Q: The target is the CRISPR type III-B/RAMP module-associated protein Cmr5 from Halanaerobiales: MENKNVSLQISAYSYKCITEISDKKYKAKYKTIAKKLGQMILKNGLIQTLVFLHSKNKDEHKQLIKHLVKWWEKTSRLDGSLVTKEIDYEDEEMSTANQKALEKVTQLSSKNYKLYTKESLKLSIWLARLADGMIADEE

The starting antibody Fv, with heavy (HC) and light (LC) chains each numbered sequentially, is: VH: EVQLEESGPELVKPGASVKISCKASGYQFTDFLINWLRQKPGQGLEWIGWVVQDFDEYNEKFKDKATLTADTSSSIVYMHLSSLTSDDNAVYFCTRGDYSGTLAYWGEGTLLTVSS VL: DILMTQTPLSLPVSLGDQASISCRSSQSLVLYNGVTFLEWYLQKPGQSPTLLIYKGGKRASGVPDRFSGSGSGTDFTLKISRVEAEDLGVYYCFQGLVIPFTFGAGTKLEVK

Structure prediction before any mutation:
């Protein structure tokens, strides 16, 4: 019964993510990158996508990486501890925590890397859907 | 323009397997999910699952019936249906989803007839 | 699974009439802030389905403004203000919120 509404779990998480950034000056930029995230993952893979986002390192990119990492920690479909065990967004600057997460992702086995990539792709679809539905475009 | 070209009609015997193809063109194939759906004669639509690259997701009802694969080098998605019975008689559609989840582009459908 | 119940299953009309098609879902398709995961498709005879309405009420590209979608929660309506011959076929509602994604059984719009 706990996994009966897996789509609702990821959609509820995504809704929380969009709500968190909805009053931020960068919300329209977040919407733009969130709508591209899935295609970036499919085209370049998860590691290269994280490297790109981290290299840009603006508020929208930092927040998007954090949203991915917190999903890996939350979802029952992954052992999130492989990446998140030594990361605490409450006690660390976001950029530092994101760098640690990226480094841990590069150390994942092929099997776990595929699982993380699949979960990230699924999240990206929901973030794009909710960002498109909830955030107005820049004028 | 986005096009999805499905393989032609299939006539098969009970117990056999079949592989239906969907060739995609007019977009970057690896960037979008392909969904498969079934429509039995005179009935509505059922979602089977989606595939993109080596990632997939299935309707639990079809997990033991259907296997979805993609060949990125040829831009073709395949659906393999096994252990066919007359219950599998249907038109099978491929569709391209977008990031919003809508089924915006449809193939013309592949008629599968399982003769007893 | 989310059950999608359409009524009526058959809707005979005269050309030029208004038509109204109902879809009820077994669970809410509207999230906080009114984001709606309900779509409408038209399947004309011998053709593949085509997207008409997404997000409960937003018309797809090229869809005439005589088509409108409305509703909230579990109750949704597709309206056609003046039915034309090209509108005949079977209308399906669809939810893309919960896997497995599901369709209604369809409403056949046909001439009296």
């Amino acid at each position: 019964m706990e996994n009966k509404n897996v789509s609702l779990q990821i959609s509820a998480y995504s809704y929380k993510c969009i709500t968190e950034i909805s009053d931020k000056k960068y919300k329209a930029k977040y919407k733009t990158i969130a709508k591209k995230l899935g295609q970036m993952i499919l085209k370049n893979g998860l590691i290269q996508t994280l490297v790109f986002l981290h290299s840009k390192n603006k508020d929208e990119h930092k927040q998007l990486i954090k949203h991915l990492v917190k999903w890996w920690e939350k979802t029952s479909r992954l052992d999130g501890s492989l990446v998140t065990k030594e990361i605490d967004y409450e006690d660390e600057e976001m950029s530092t925590a994101n760098q640690k997460a990226l480094e841990k992702v590069t150390q994942l086995s092929s099997k776990n890397y595929k699982l993380y990539t699949k979960e990230s792709l699924k999240l990206s679809i929901w973030l794009a859907r909710l960002a498109d539905g909830m955030i107005a475009d820049e004028e | 323009e986005v096009q999805l070209e499905e393989s032609g009609p299939e006539l098969v015997k009970p117990g056999a397997s079949v592989k239906i193809s969907c060739k995609a063109s007019g977009y970057q194939f690896t960037d979008f999910l392909i969904n498969w759906l079934r429509q039995k004669p005179g009935q509505g639509l059922e979602w089977i699952g989606w595939v993109v690259q080596d990632f997939d997701e299935y309707n639990e009802k079809f997990k033991d019936k259907a296997t979805l694969t993609a060949d990125t080098s040829s831009s073709i998605v395949y659906m393999h249906l096994s252990s066919l019975t007359s219950d599998d008689n249907a038109v099978y559609f491929c569709t391209r989803g977008d990031y919003s989840g809508t089924l915006a582009y449809w193939g013309e459908g592949t008629l599968l007839t399982v003769s007893s | 699974d989310i059950l999608m119940t359409q009524t009526p299953l058959s809707l005979p009309v005269s050309l030029g009439d208004q038509a109204s098609i109902s879809c009820r879902s077994s669970q809410s398709l509207v999230l906080y802030n009114g984001v709606t995961f309900l779509e409408w498709y038209l399947q004309k005879p011998g053709q593949s389905p085509t997207l008409l309405i997404y997000k409960g009420g937003k018309r797809a590209s090229g869809v005439p403004d005589r088509f409108s979608g409305s509703g909230s929660g579990t109750d949704f309506t597709l309206k056609i203000s003046r039915v034309e011959a090209e509108d005949l076929g079977v209308y399906y509602c669809f939810q893309g919120l919960v896997i497995p994604f599901t369709f209604g059984a369809g409403t056949k719009l046909e001439v009296k």

A: All structures and outcomes here are computed predictions, not measurements.

Q: LC Tyr32, in CDR-L1, rests against target Tyr15. What does Y32D do?

A: The mutant ranks far lower than the baseline, with no reliable binding pose. A short, charged carboxylate is probably a poor substitute for ring-to-ring contact.

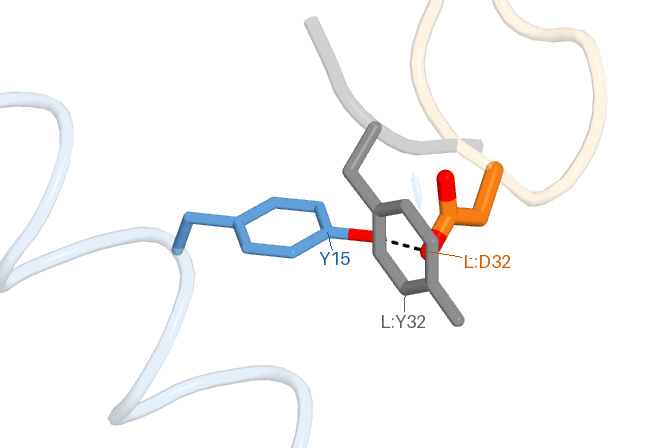
LC Y32D beside target Tyr15, with the old side chain gray, the new one orange and target residues blue. Throughout, dashed lines are the polar contacts of just the one model drawn; some don't hold up in repeat predictions, and the text doesn't count them.

Q: HC Phe55, in CDR-H2, lies against target Thr117, Lys118 and Leu121. What about F55Y?

A: The modelled interface deteriorates sharply, and the antibody's placement becomes uncertain. Tyrosine adds only a hydroxyl, so this patch may lack room or a polar partner for it.

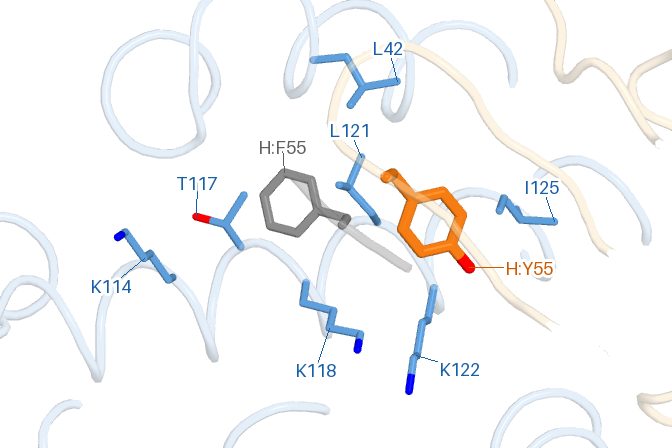
HC F55Y among target Leu42, Lys114, Thr117, Lys118, Leu121, Lys122 and Ile125.

Q: How does Y32I fare, replacing the LC ring that meets target Tyr15?

A: It is expected to be a much weaker binder, and no convincing complex emerges. Hydrophobicity alone seems insufficient: branched isoleucine lacks tyrosine's flat face, reach and hydroxyl.

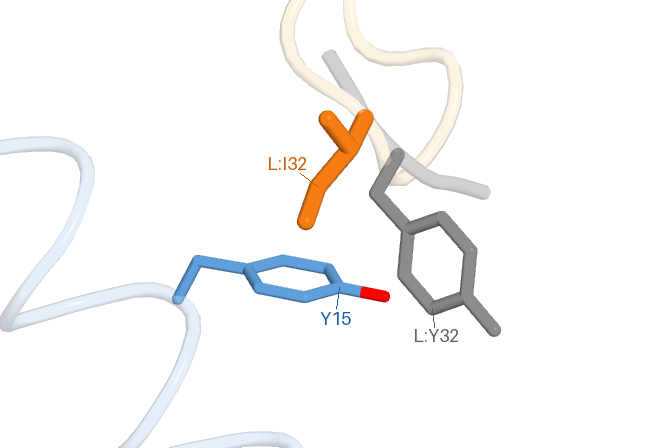
LC Y32I near target Tyr15.

Q: HC Phe32, in CDR-H1, only grazes target Gln39 and Leu42. What follows from F32L?

A: This mutant ranks far lower. The leucine makes no consistent target contact, and although LC Leu31 gains contact with target Leu130, HC Asp54 loses its salt bridge to target Lys114. The phenylalanine may support the surrounding heavy-chain loops.

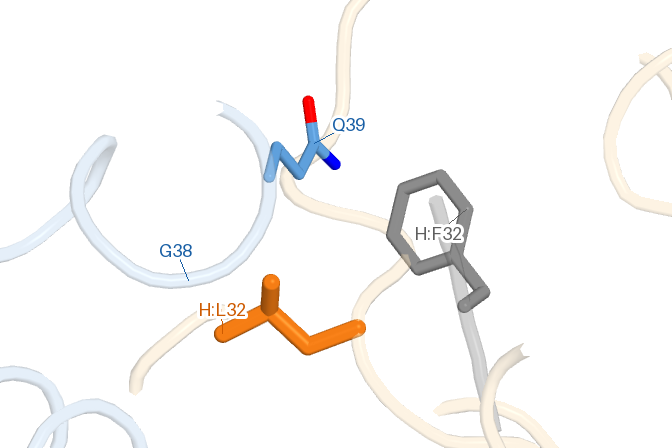
HC F32L near target Gly38 and Gln39.

Q: LC Gly96, in CDR-L3, hydrogen-bonds through its backbone to target Arg129. And G96Y?

A: The ranking hardly moves. The new ring leans on Arg129 in place of that bond, while the HC Asp54 salt bridge to target Lys114 and the LC Leu97 contact with target Leu8 disappear. Gains and losses plausibly cancel, and glycine stays.

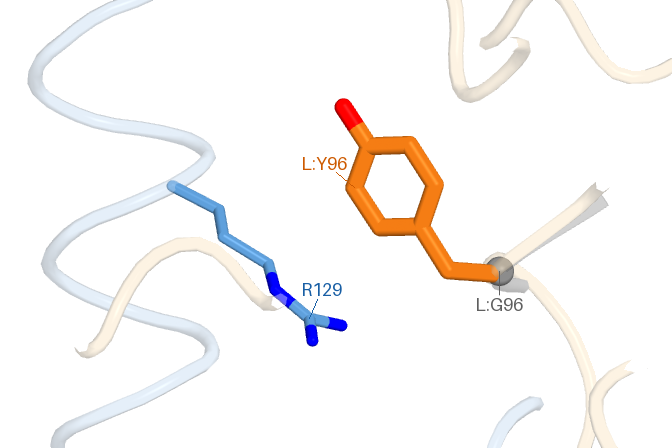
LC G96Y beside target Arg129.

Q: HC Asp56, in CDR-H2, holds target Lys118 by a salt bridge and a backbone hydrogen bond. What happens with D56Y?

A: The modelled interface is about as good as before, so the baseline stands. The backbone bond survives, the salt bridge goes, and HC Tyr99 picks up contact with target Gly38. The charge here appears dispensable.

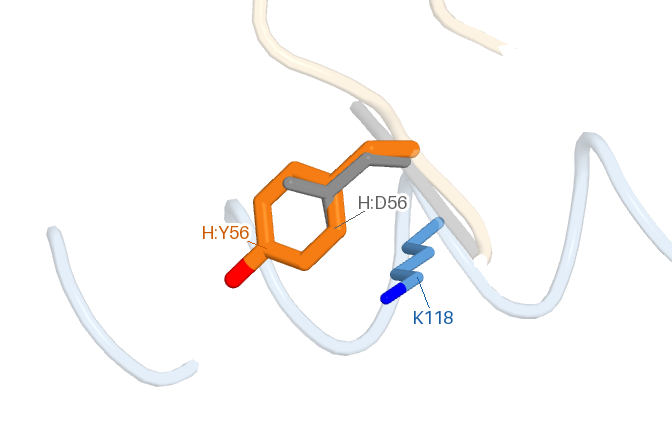
HC D56Y beside target Lys118.

Q: HC Gly101, in CDR-H3, brushes target Arg129. How does G101S compare?

A: It ranks far below the baseline and has no dependable pose. So light a contact does not explain this; the loop may need glycine's small size or backbone freedom.

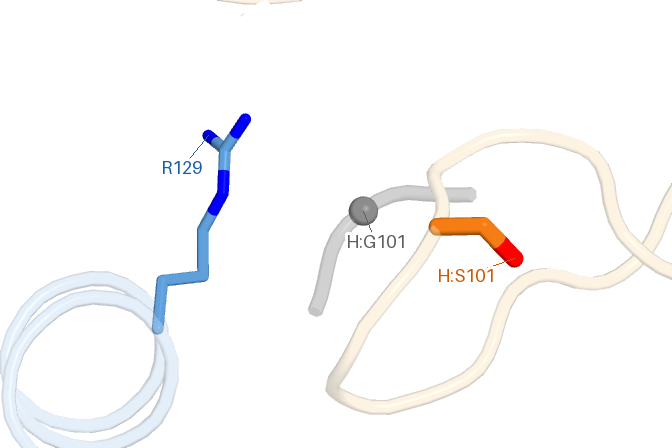
HC G101S, laid onto the baseline's pose, near target Arg129.

Q: LC Val35, in CDR-L1, sits against target Gly133. What comes of V35K?

A: A much weaker binder is expected, with the docking left unresolved. Lysine probably brings an unwelcome charge to the nonpolar surface around target Leu130, Gly133 and Met134.

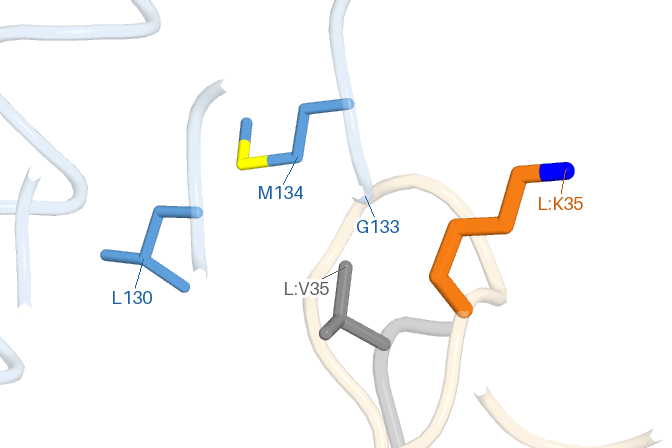
LC V35K near target Leu130, Gly133 and Met134.

Q: HC Leu33, in CDR-H1, makes marginal contact with target Ile125. What about L33D?

A: The modelled interface deteriorates greatly, leaving no trustworthy arrangement. Aspartate may be costly to shield from water beside an isoleucine, or the leucine may help organize the antibody itself.

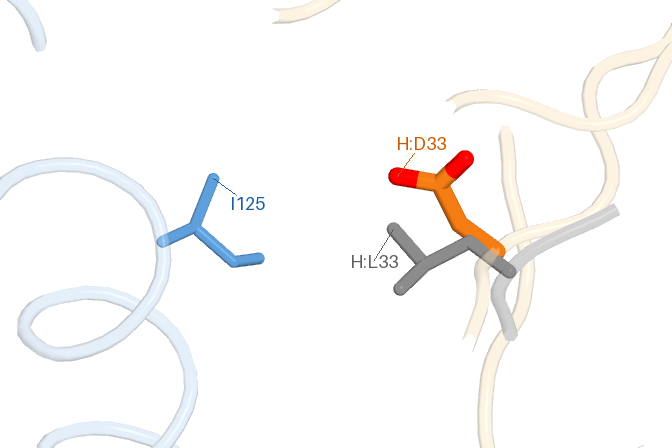
HC L33D, laid onto the baseline's pose, near target Ile125.

Q: HC F32S puts serine where phenylalanine skims target Gln39 and Leu42. How does it rank?

A: Far lower, and without a credible pose. With both leucine and serine faring poorly, the large ring likely has a structural role that its sparse target contacts conceal.

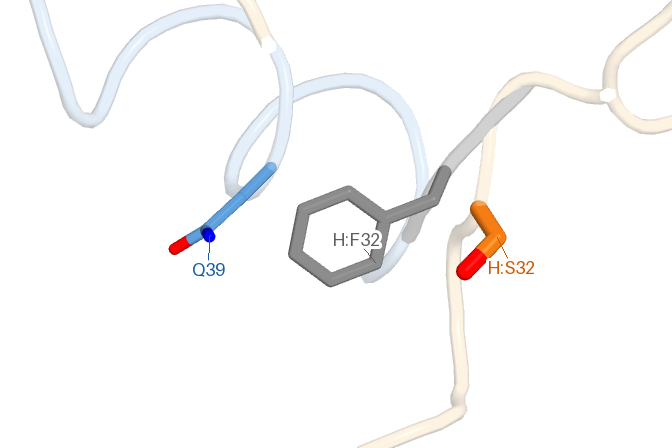
HC F32S near target Gln39.

Q: LC Y32W offers target Tyr15 a different aromatic neighbor than tyrosine. What is the result?

A: This mutant is expected to be a far weaker binder, and its position on the target is unclear. Since aspartate, isoleucine and tryptophan all fall short, the site seems to need tyrosine's particular shape, perhaps with its hydroxyl.

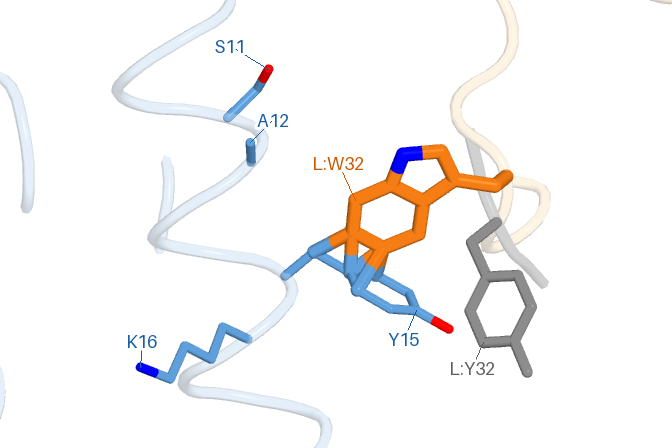
LC Y32W near target Ser11, Ala12, Tyr15 and Lys16.

Q: And V35L, at the LC valine resting on target Gly133?

A: The modelled interface improves, and this mutant becomes the baseline. Leucine keeps the Gly133 contact and also reaches target Leu130. Extra length seems useful on this patch when it is nonpolar, unlike lysine's charged tip.

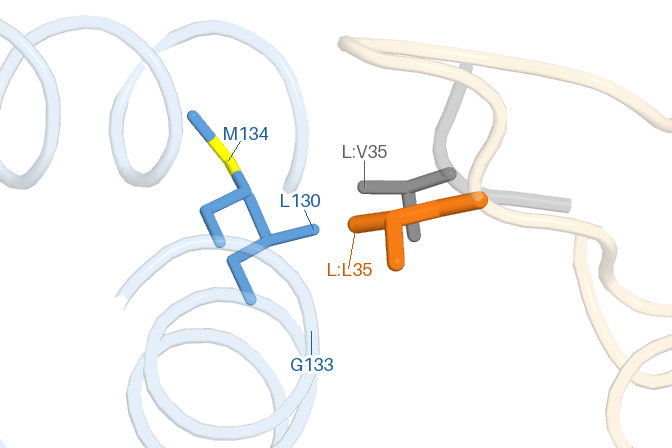
LC V35L near target Leu130, Gly133 and Met134.

Q: LC Leu97, in CDR-L3, contacts target Leu8 and Trp126. What does L97V do?

A: It ranks higher and is carried forward alongside V35L. Valine keeps Trp126 but gives up Leu8. Meanwhile, LC Tyr32 gains hydrogen bonds to target Ser11 and the backbone of target Ala12, and HC Phe55 adds contact with target Lys114. The smaller side chain may let the antibody settle into a better fit.

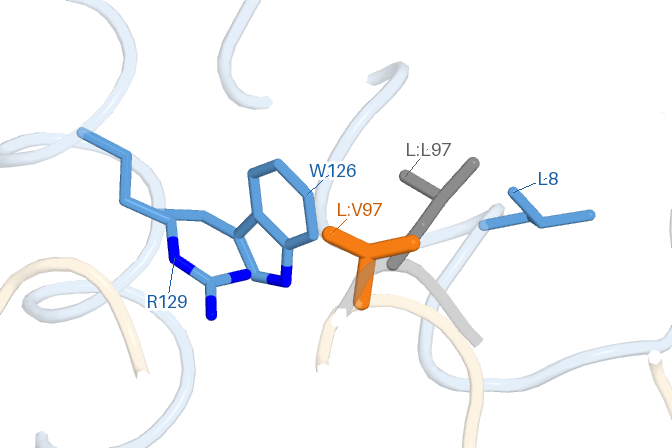
LC L97V near target Leu8, Trp126 and Arg129.

Q: HC Asp31, in CDR-H1, lightly touches target Gln39, Leu42 and Lys43. How does D31L fare?

A: The mutant is expected to be a stronger binder, making it the new baseline. Leucine nestles against Leu42 and Lys43, probably suiting their hydrocarbon portions better than aspartate does. The backbone hydrogen bond to target Arg129 passes from HC Ser100 to HC Tyr99, while LC Leu31 gains contact with target Trp126 and LC Val97 with Arg129.

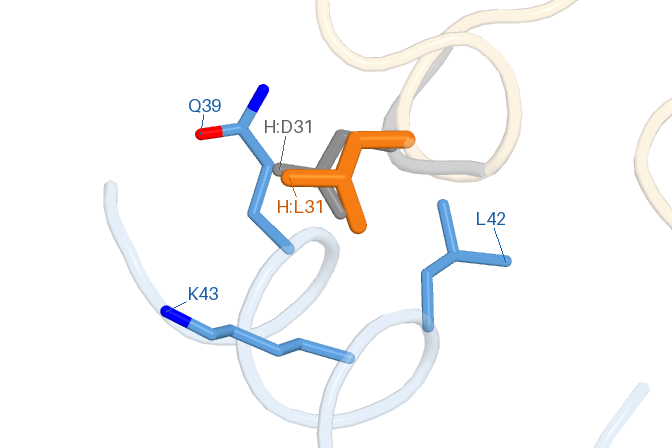
HC D31L near target Gln39, Leu42 and Lys43.

Q: HC Tyr99, in CDR-H3, now lies against target Gln39 and bonds through its backbone to target Arg129. What about Y99Q?

A: It ranks about level with the baseline, which is kept. Glutamine makes no lasting target contact, so the contacts do not explain the tie; those of Tyr99 may contribute little.

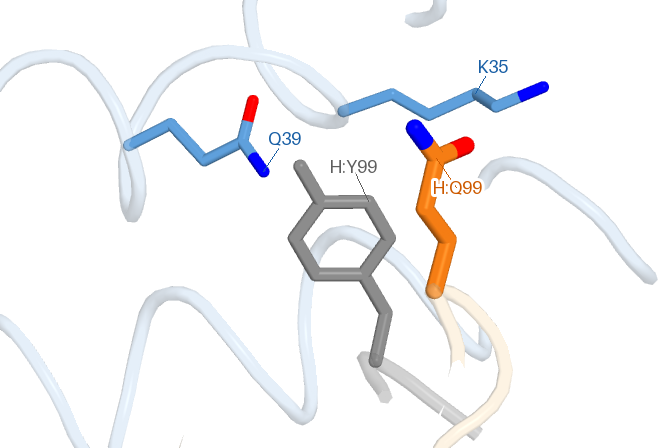
HC Y99Q near target Lys35 and Gln39.

Q: Which design is best overall?

A: The one combining LC V35L, LC L97V and HC D31L. It ranks far higher than the start and has a confidently modelled interface: VH: EVQLEESGPELVKPGASVKISCKASGYQFTLFLINWLRQKPGQGLEWIGWVVQDFDEYNEKFKDKATLTADTSSSIVYMHLSSLTSDDNAVYFCTRGDYSGTLAYWGEGTLLTVSS VL: DILMTQTPLSLPVSLGDQASISCRSSQSLVLYNGLTFLEWYLQKPGQSPTLLIYKGGKRASGVPDRFSGSGSGTDFTLKISRVEAEDLGVYYCFQGVVIPFTFGAGTKLEVK

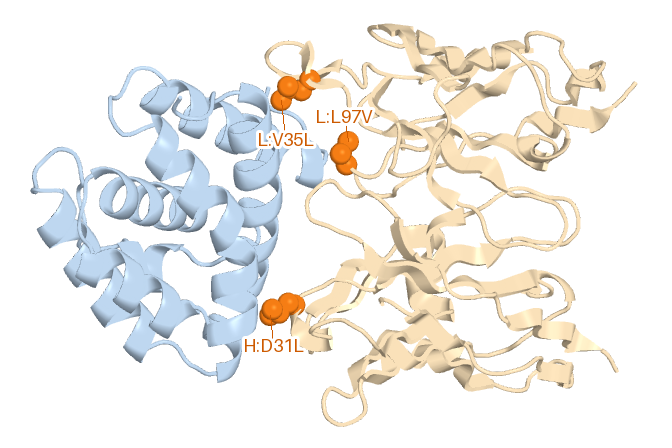
The final complex, with the target pale blue, the binder pale orange and side chains that differ from the start as orange spheres.

Q: What does this target want from a binder?

A: The predictions favor closely fitted nonpolar contacts supported by hydrogen bonds. On the LC, that means Tyr32 against target Ser11, Ala12 and Tyr15, Leu35 over target Leu130 and Gly133, and a compact Val97 against target Trp126 and Arg129. On the HC, they favor Leu31 against target Leu42 and Lys43, and Phe55 on the patch from target Lys114 to Leu121.

HC Asp54, Asp56 and Glu57 pair with target Lys114, Lys118 and Lys122, and LC Lys55 with target Asp132, though the Asp56 charge appears optional. LC Gly96 and HC Tyr99 also each tolerate the substitution tried.

The predictions argue against charge at LC position 35 or HC position 33, an added hydroxyl on HC Phe55, and replacing LC Tyr32. They also favor keeping HC Phe32 and Gly101, which seem to matter despite scarcely meeting the target.